# Fitting an antibody to a DUF3060 protein

How can an antibody cover exposed hydrophobic side chains while satisfying the charges beside them? This site on a DUF3060 domain-containing protein from Mycobacteriaceae asks for both: its strands display leucine, phenylalanine and tyrosine, while a neighbouring loop and helix carry arginine and glutamate.

Target: MKWTTVGAALLCFAAGMAGGLAGGAPSAHAVPGDIHVYGVHETRTLDCNGGTLFINGVNNTVHAMGNCWAVTMQGSQNTVIAETIVNDVTVYGYDQTVYYHNGDPLLFDRGRELGMTNRLQRVAA

Starting antibody Fv: VH: QVQLQESGPGLVKPSQTLSLTCSFSGFSLSTSGELVGWIRQPSGKGLEWLAHIYYNDKKFYNPSLKSRLTISKDTSKNQVSLKITSVTAADTAVYFCAHGDTERSAFAYWGQGTLVTVSS VL: DIQMTQSTSSLSASVGDRVTITCRASQSIILDLNWYQQKPGKAVKLLIYYTSLLHSGVPSRFSGSGSGTDYTLTISSLQQEDFATYFCQQSFSRLYTFGQGTKLEIK

Predicted starting complex, target first:
Amino acid sequence: MKWTTVGAALLCFAAGMAGGLAGGAPSAHAVPGDIHVYGVHETRTLDCNGGTLFINGVNNTVHAMGNCWAVTMQGSQNTVIAETIVNDVTVYGYDQTVYYHNGDPLLFDRGRELGMTNRLQRVAA
Amino acid sequence: QVQLQESGPGLVKPSQTLSLTCSFSGFSLSTSGELVGWIRQPSGKGLEWLAHIYYNDKKFYNPSLKSRLTISKDTSKNQVSLKITSVTAADTAVYFCAHGDTERSAFAYWGQGTLVTVSS
Amino acid sequence: DIQMTQSTSSLSASVGDRVTITCRASQSIILDLNWYQQKPGKAVKLLIYYTSLLHSGVPSRFSGSGSGTDYTLTISSLQQEDFATYFCQQSFSRLYTFGQGTKLEIK
């Protein structure tokens, strides 16, 4: 099975666990108004309120209202459905999904260079 | 075949505005994902990132210098400009422009640099 | 602000040696780490991006590895043309920062 399961699972496991631990102490990334999601199989609705949404988990679904400055995702199988993303979207890992209705953000699919599949798309409201 | 060339004044007096132009070929800033950035290096010192601008006019600035920096592009001329206001001797450096993209997230091709000296 | 530290400012080696240069980030940068080579009077060259991916035209004796906060550049068999200063740079935060450089000198 070619699915990045073995290599990606190890990288995602290490990156997710290390990213989770480093994200858990995210002094350099923590600014007023930023939101961090560290769940497993959770569904959340939140208002970005002009801040950055950070997701580091597995199989979470986040409904992001308002204006998100940026969305940064680690882990795997997470989904964000955002009203507006202004500046950028950055996705690490695999099987991550970001849908947004408004904005012209820069899109950084860091899994693509490693053969991982992610979906970063503007969608109809 | 990507080439970049910096041009600037060589000598600038303190308190004036430093204006730099990057002229490039082999890519276009109308193409999705493309960017041009500015990096400087004082004599005998390391590299300091200043700013970069993307194809869609999104701009990022070094926070310690942000109030003095302005980056802009002229896509039809294949040029990117940087202005630094209120210069001091601390702004004396070699200034490089460089090409990058969102896929690599790295400065893949650099100009040769241009020396700017701030002196009264 | 993400600080990049290259703890060794200068390193001496001989042609044929295996050389390792290290770089540490002040927080996890999730493989968003690049390596550059600078020789006096020459344009800066990208060697490696995203921790381990070789840029076009870079010899296979160069390799990169790391995760989290700790990253390395390795030259498996040092050549005469490899004596230069090497910089790491993070691209995780979009507000890029460079390490201070490691000068590789002939022994």

HC and LC mark the antibody's heavy and light chains, and numbering is sequential along each chain. All structures and binding outcomes here are computed, not measured at the bench. Each mutant is built on the current lead and compared with it.

## HC p.Asn56Tyr

HC Asn56 hydrogen-bonds to the backbone of target Asp104. Can tyrosine take its place?

The mutant ranks lower. No reliable pose emerges, so losing that bond is only a possible explanation.

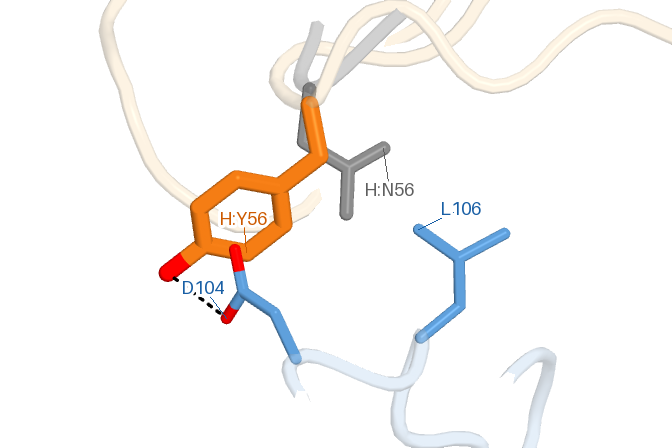
HC p.Asn56Tyr near target Asp104 and Leu106, with the old side chain gray, the new one orange and target residues blue. Only one of the repeated predictions is pictured each time, with dashes for its possible hydrogen bonds; the text goes by what most predictions agree on, which may be fewer bonds.

## HC p.Phe60Tyr

HC Phe60 rests against target Asn87 and Leu106. What does adding a hydroxyl do?

The change is predicted to be neutral and is set aside. Tyrosine keeps the Leu106 contact and hydrogen-bonds to Asn87, perhaps only repaying the cost of shedding water.

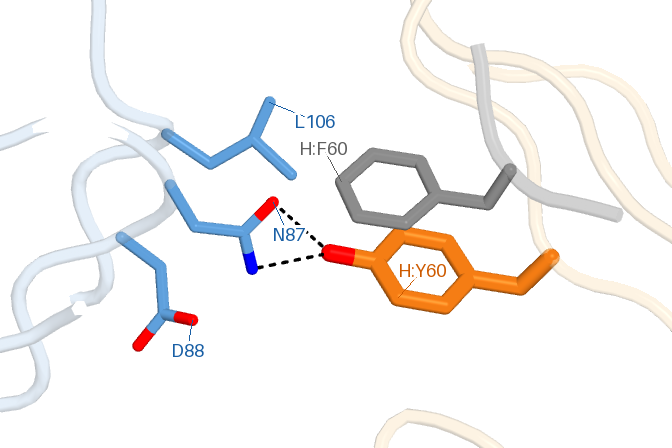
HC p.Phe60Tyr beside target Asn87, Asp88 and Leu106.

## LC p.Ile30Leu/p.Arg94Glu

LC Ile30 touches target Gln74 and Tyr92, and LC Arg94 lies against target Phe108. How do leucine and glutamate compare?

The ranking hardly moves. Both new side chains only graze the target in a shifted pose, suggesting that the original contacts are dispensable.

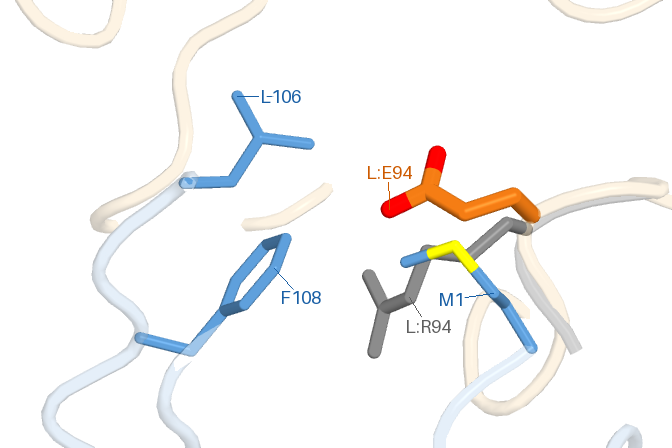
LC p.Arg94Glu near target Met1, Leu106 and Phe108, with the old binder overlaid on the new pose.

## LC p.Arg94Tyr

What if tyrosine replaces LC Arg94 against target Phe108?

The predicted effect is neutral, and the current lead stays. The pose shifts, and tyrosine contacts target Lys2 and hydrogen-bonds to target Asn87 and Asp88. Extra contacts need not mean a better interface.

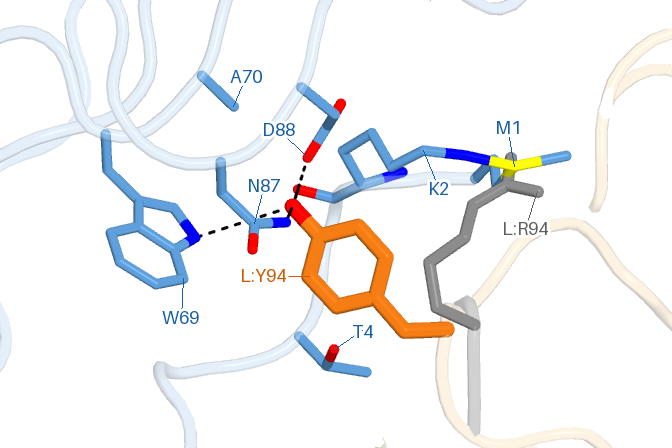
LC p.Arg94Tyr near target Lys2, Asn87 and Asp88, with the old binder overlaid on the new pose.

## HC p.Glu103Val

HC Glu103 makes a backbone hydrogen bond to target Arg110 and a salt bridge with Arg112, but sits near the target's like-charged Glu113. How does valine fare?

The modelled interface improves, and this mutant becomes the current lead. Valine keeps the backbone bond and settles against Glu113. Relief from charge repulsion probably outweighs the lost salt bridge.

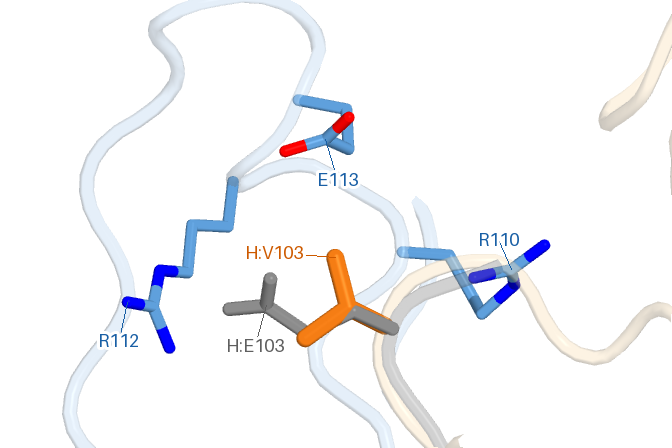
HC p.Glu103Val beside target Arg110, Arg112 and Glu113.

## HC p.Lys58Val/LC p.Leu53Phe

HC Lys58 hydrogen-bonds to the target's Val86 backbone and touches its Asn87, Pro105 and Leu106. LC Leu53 meets target Glu113 and Leu114. What happens with valine and phenylalanine, respectively?

The pair is predicted to be deleterious. Phenylalanine keeps leucine's partners, but valine retains only Leu106, and the shifted pose costs LC Tyr49 a hydrogen bond to target Glu113. Losing lysine's reach may matter, though neither change is isolated.

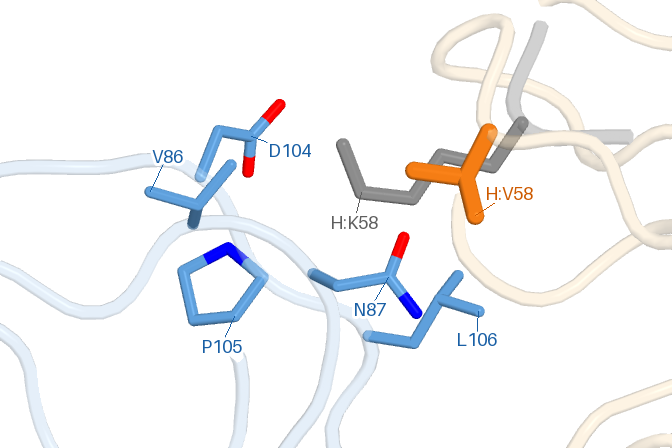
HC p.Lys58Val with target Val86, Asn87, Asp104, Pro105 and Leu106.

## LC p.Leu53Gln

Can polar glutamine replace LC Leu53 against target Glu113 and Leu114?

The modelled interface deteriorates. The pose shifts and glutamine touches only Glu113, plausibly because an amide suits the hydrophobic Leu114 less well.

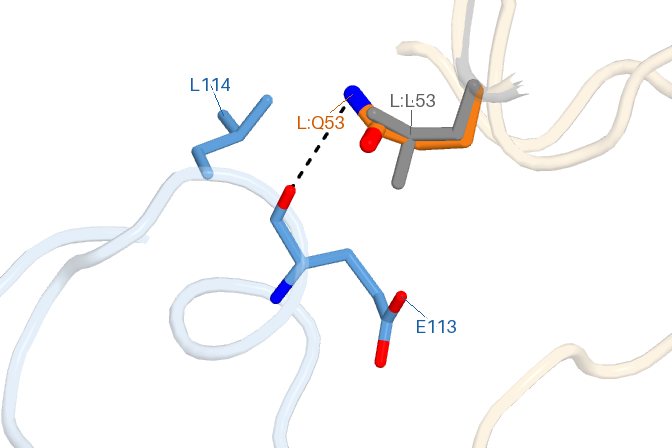
LC p.Leu53Gln near target Glu113 and Leu114, with the old binder overlaid on the new pose.

## HC p.Tyr54Ile/LC p.Tyr50Val

HC Tyr54 covers target Leu106 and Phe108, while LC Tyr50 lies against target Arg110 and Leu114. Can smaller, branched side chains do these jobs?

This mutant ranks far lower and has no dependable pose. Losing either ring, or both, could be responsible.

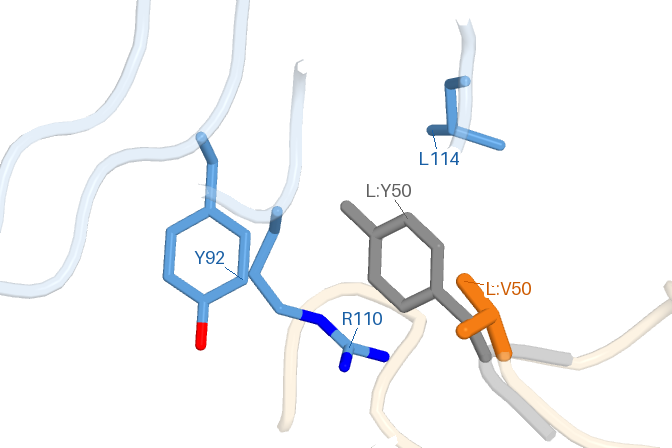
LC p.Tyr50Val with target Tyr92, Arg110 and Leu114.

## HC p.Tyr54Ile

What if only HC Tyr54, over target Leu106 and Phe108, becomes isoleucine?

The modelled interface deteriorates sharply, and the pose is again uncertain. This change alone suffices for a large loss, so hydrophobicity is apparently not enough here.

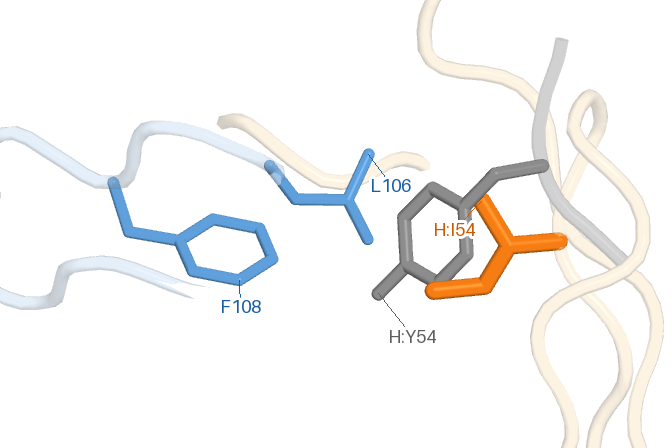
HC p.Tyr54Ile beside target Leu106 and Phe108.

## HC p.Tyr54Asp/LC p.Phe92Trp

Aspartate replaces HC Tyr54 at target Leu106 and Phe108, while tryptophan replaces LC Phe92 at target Tyr92. How does the combination fare?

It is predicted to be strongly deleterious, with no trustworthy pose. A charge beside hydrophobic residues could be costly, but tryptophan's share is unknown.

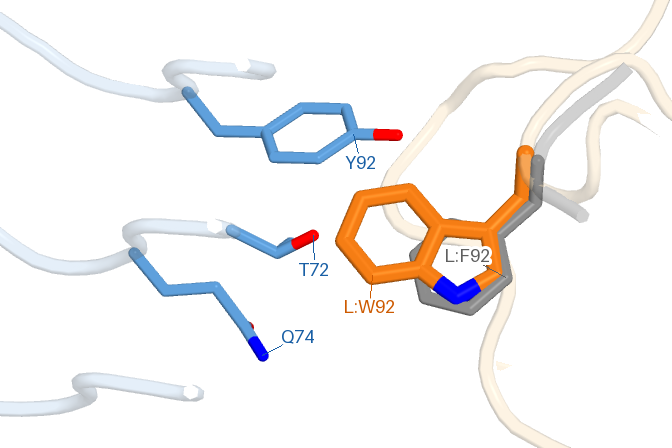
LC p.Phe92Trp near target Thr72, Gln74 and Tyr92, with the mutant overlaid on the earlier pose.

## HC p.Lys58Arg

HC Lys58 bonds to the target's Val86 backbone and lies along its Asn87, Pro105 and Leu106. Is arginine interchangeable with it?

Arginine ranks lower. It hydrogen-bonds to the target's Val86 and Asp104 backbones and still meets Leu106, but leaves Asn87 and Pro105. Its broad tip may fit less snugly.

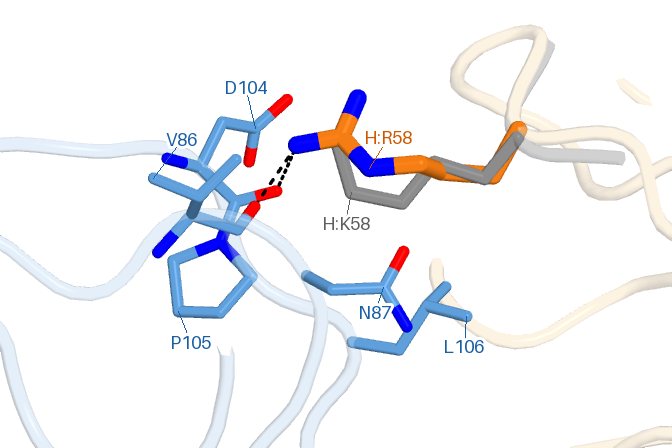
HC p.Lys58Arg with target Val86, Asn87, Asp104, Pro105 and Leu106.

## HC p.Tyr54Val/LC p.Leu53Ser

HC Tyr54 contacts target Leu106 and Phe108, and LC Leu53 contacts target Glu113 and Leu114. What comes of shrinking them to valine and serine?

The mutant ranks much lower and cannot be placed reliably. Valine branches near the backbone like isoleucine and may share its problem, although serine could contribute too.

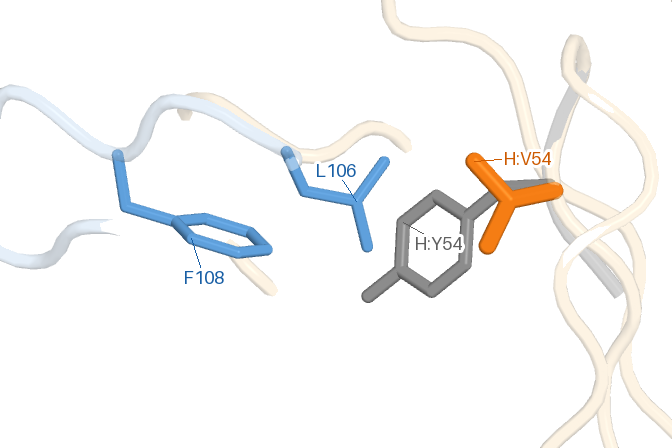
HC p.Tyr54Val near target Leu106 and Phe108, with the mutant overlaid on the earlier pose.

## LC p.Ile30Asp/p.Asp32Ile

LC Ile30 touches target Gln74 and Tyr92, while LC Asp32 hydrogen-bonds to that tyrosine and forms a salt bridge with target Arg110. Can the two trade places?

The swap is predicted to be highly deleterious, leaving no clear pose. A likely reason is that isoleucine can make neither of aspartate's polar interactions, though the relocated charge may also hurt.

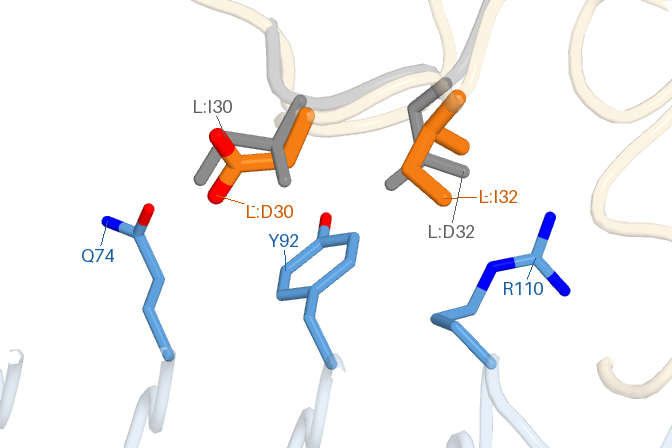
LC p.Ile30Asp/p.Asp32Ile near target Gln74, Tyr92 and Arg110, with the mutant overlaid on the earlier pose.

## HC p.Asn56Ser

Can serine inherit the bond from HC Asn56 to the target's Asp104 backbone?

The modelled interface deteriorates. Serine loses that bond and merely brushes target Leu106, and in the shifted pose HC Lys58 loses its bond to target Val86. With tyrosine also ranking lower, asparagine's length and amide seem well matched here.

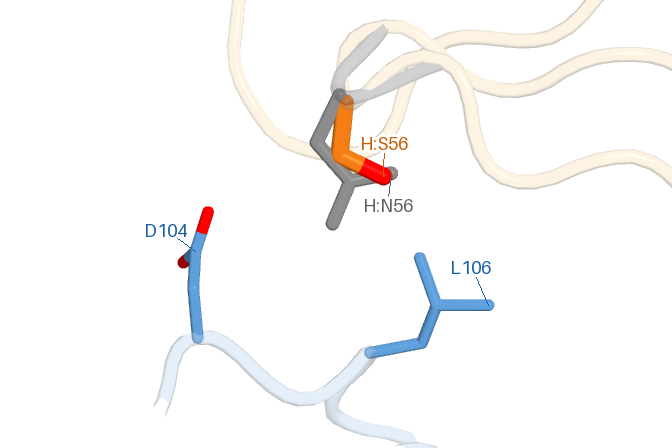
HC p.Asn56Ser near target Asp104 and Leu106, with the old binder overlaid on the new pose.

## HC p.Ser105Val

HC Ser105 scarcely reaches target Phe108 and Arg110. What does valine do there?

It is predicted to be beneficial and joins the current lead. The pose adjusts and valine sits against both residues, probably filling space that serine leaves open.

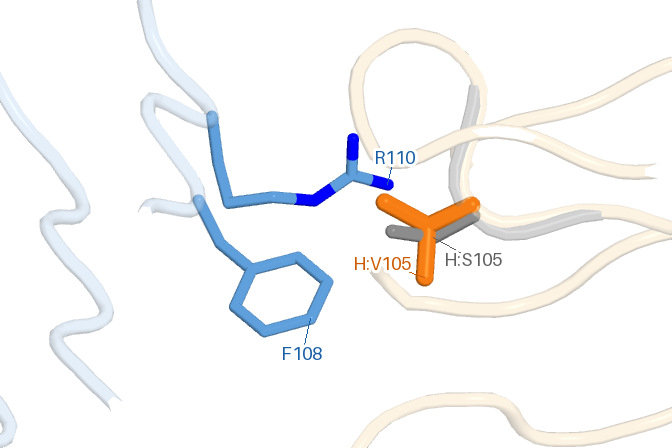
HC p.Ser105Val near target Phe108 and Arg110, with the old binder overlaid on the new pose.

## HC p.Tyr54Gly/LC p.Tyr49Arg

HC Tyr54 covers target Leu106 and Phe108, while the framework residue LC Tyr49 touches and hydrogen-bonds to target Glu113. What follows when they become glycine and arginine?

The mutant ranks higher, and both changes are carried forward. Arginine forms a salt bridge with Glu113. Glycine makes little contact, but the pose shifts, bringing HC Leu35 and Asn56 against target Leu106 and HC Phe60 against target Asp88, while a few other contacts lapse.

Glycine may permit repacking that isoleucine, valine and aspartate do not. However, neither change is tested alone, and those earlier mutants lack HC Val105.

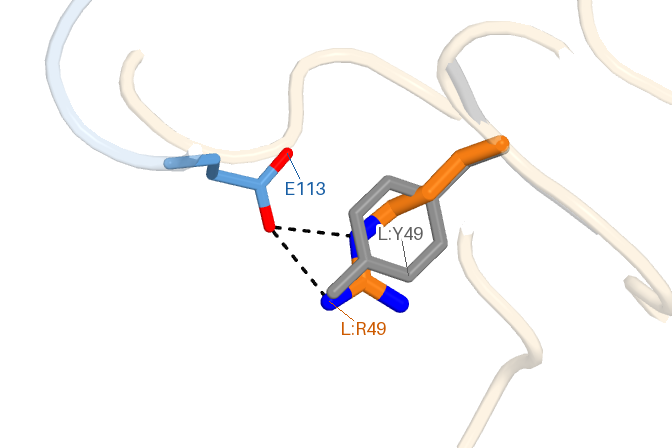
LC p.Tyr49Arg beside target Glu113, with the old binder overlaid on the new pose.

## LC p.Asp32Glu

LC Asp32 links target Tyr92 and Arg110. Does one extra methylene matter?

The modelled interface deteriorates markedly. Glutamate keeps the hydrogen bond and salt bridge, but the pose moves, and packing is lost between HC Leu35 and target Leu106, and between LC Arg49 and target Glu113. The longer side chain may displace the antibody, though the contacts hardly explain so large a drop.

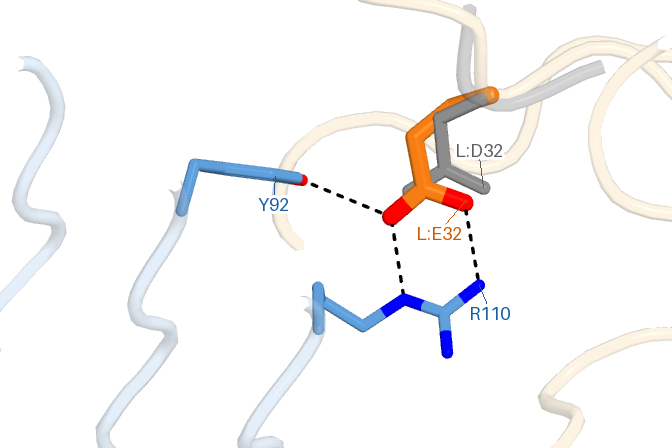
LC p.Asp32Glu with target Tyr92 and Arg110.

## What this target wants

The best design carries HC p.Tyr54Gly/p.Glu103Val/p.Ser105Val and LC p.Tyr49Arg. It ranks far higher than the start, with a confidently predicted interface.

Final antibody: VH: QVQLQESGPGLVKPSQTLSLTCSFSGFSLSTSGELVGWIRQPSGKGLEWLAHIGYNDKKFYNPSLKSRLTISKDTSKNQVSLKITSVTAADTAVYFCAHGDTVRVAFAYWGQGTLVTVSS VL: DIQMTQSTSSLSASVGDRVTITCRASQSIILDLNWYQQKPGKAVKLLIRYTSLLHSGVPSRFSGSGSGTDYTLTISSLQQEDFATYFCQQSFSRLYTFGQGTKLEIK

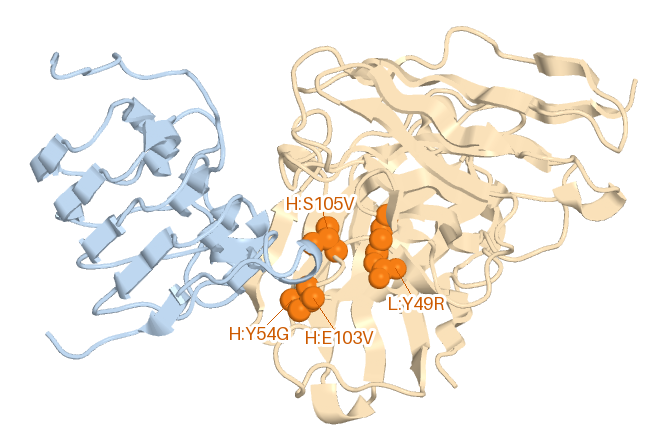
The final complex, with the target pale blue, the antibody pale orange and changed side chains as orange spheres.

The predictions favor hydrophobic cover for target Leu106 and Phe108, supplied by HC Leu35, Tyr55, Phe60 and Val105. Near target Glu113, they favor valine over glutamate at HC 103 and leucine over glutamine at LC 53. Arginine at LC 49 is favored together with glycine at HC 54.

The polar anchors appear to need exact lengths: HC Asn56 and Lys58 for the target's Asp104 and Val86 backbones, and especially LC Asp32 for target Tyr92 and Arg110. LC Tyr50 and Phe92 add aromatic contacts, though neither is tested alone, while LC 94 tolerates varied chemistry.

The predictions argue against isoleucine at HC 54, and probably valine and aspartate there too. They also warn against assuming that a change is safe because it keeps the charge, or useful because it adds a hydrogen bond.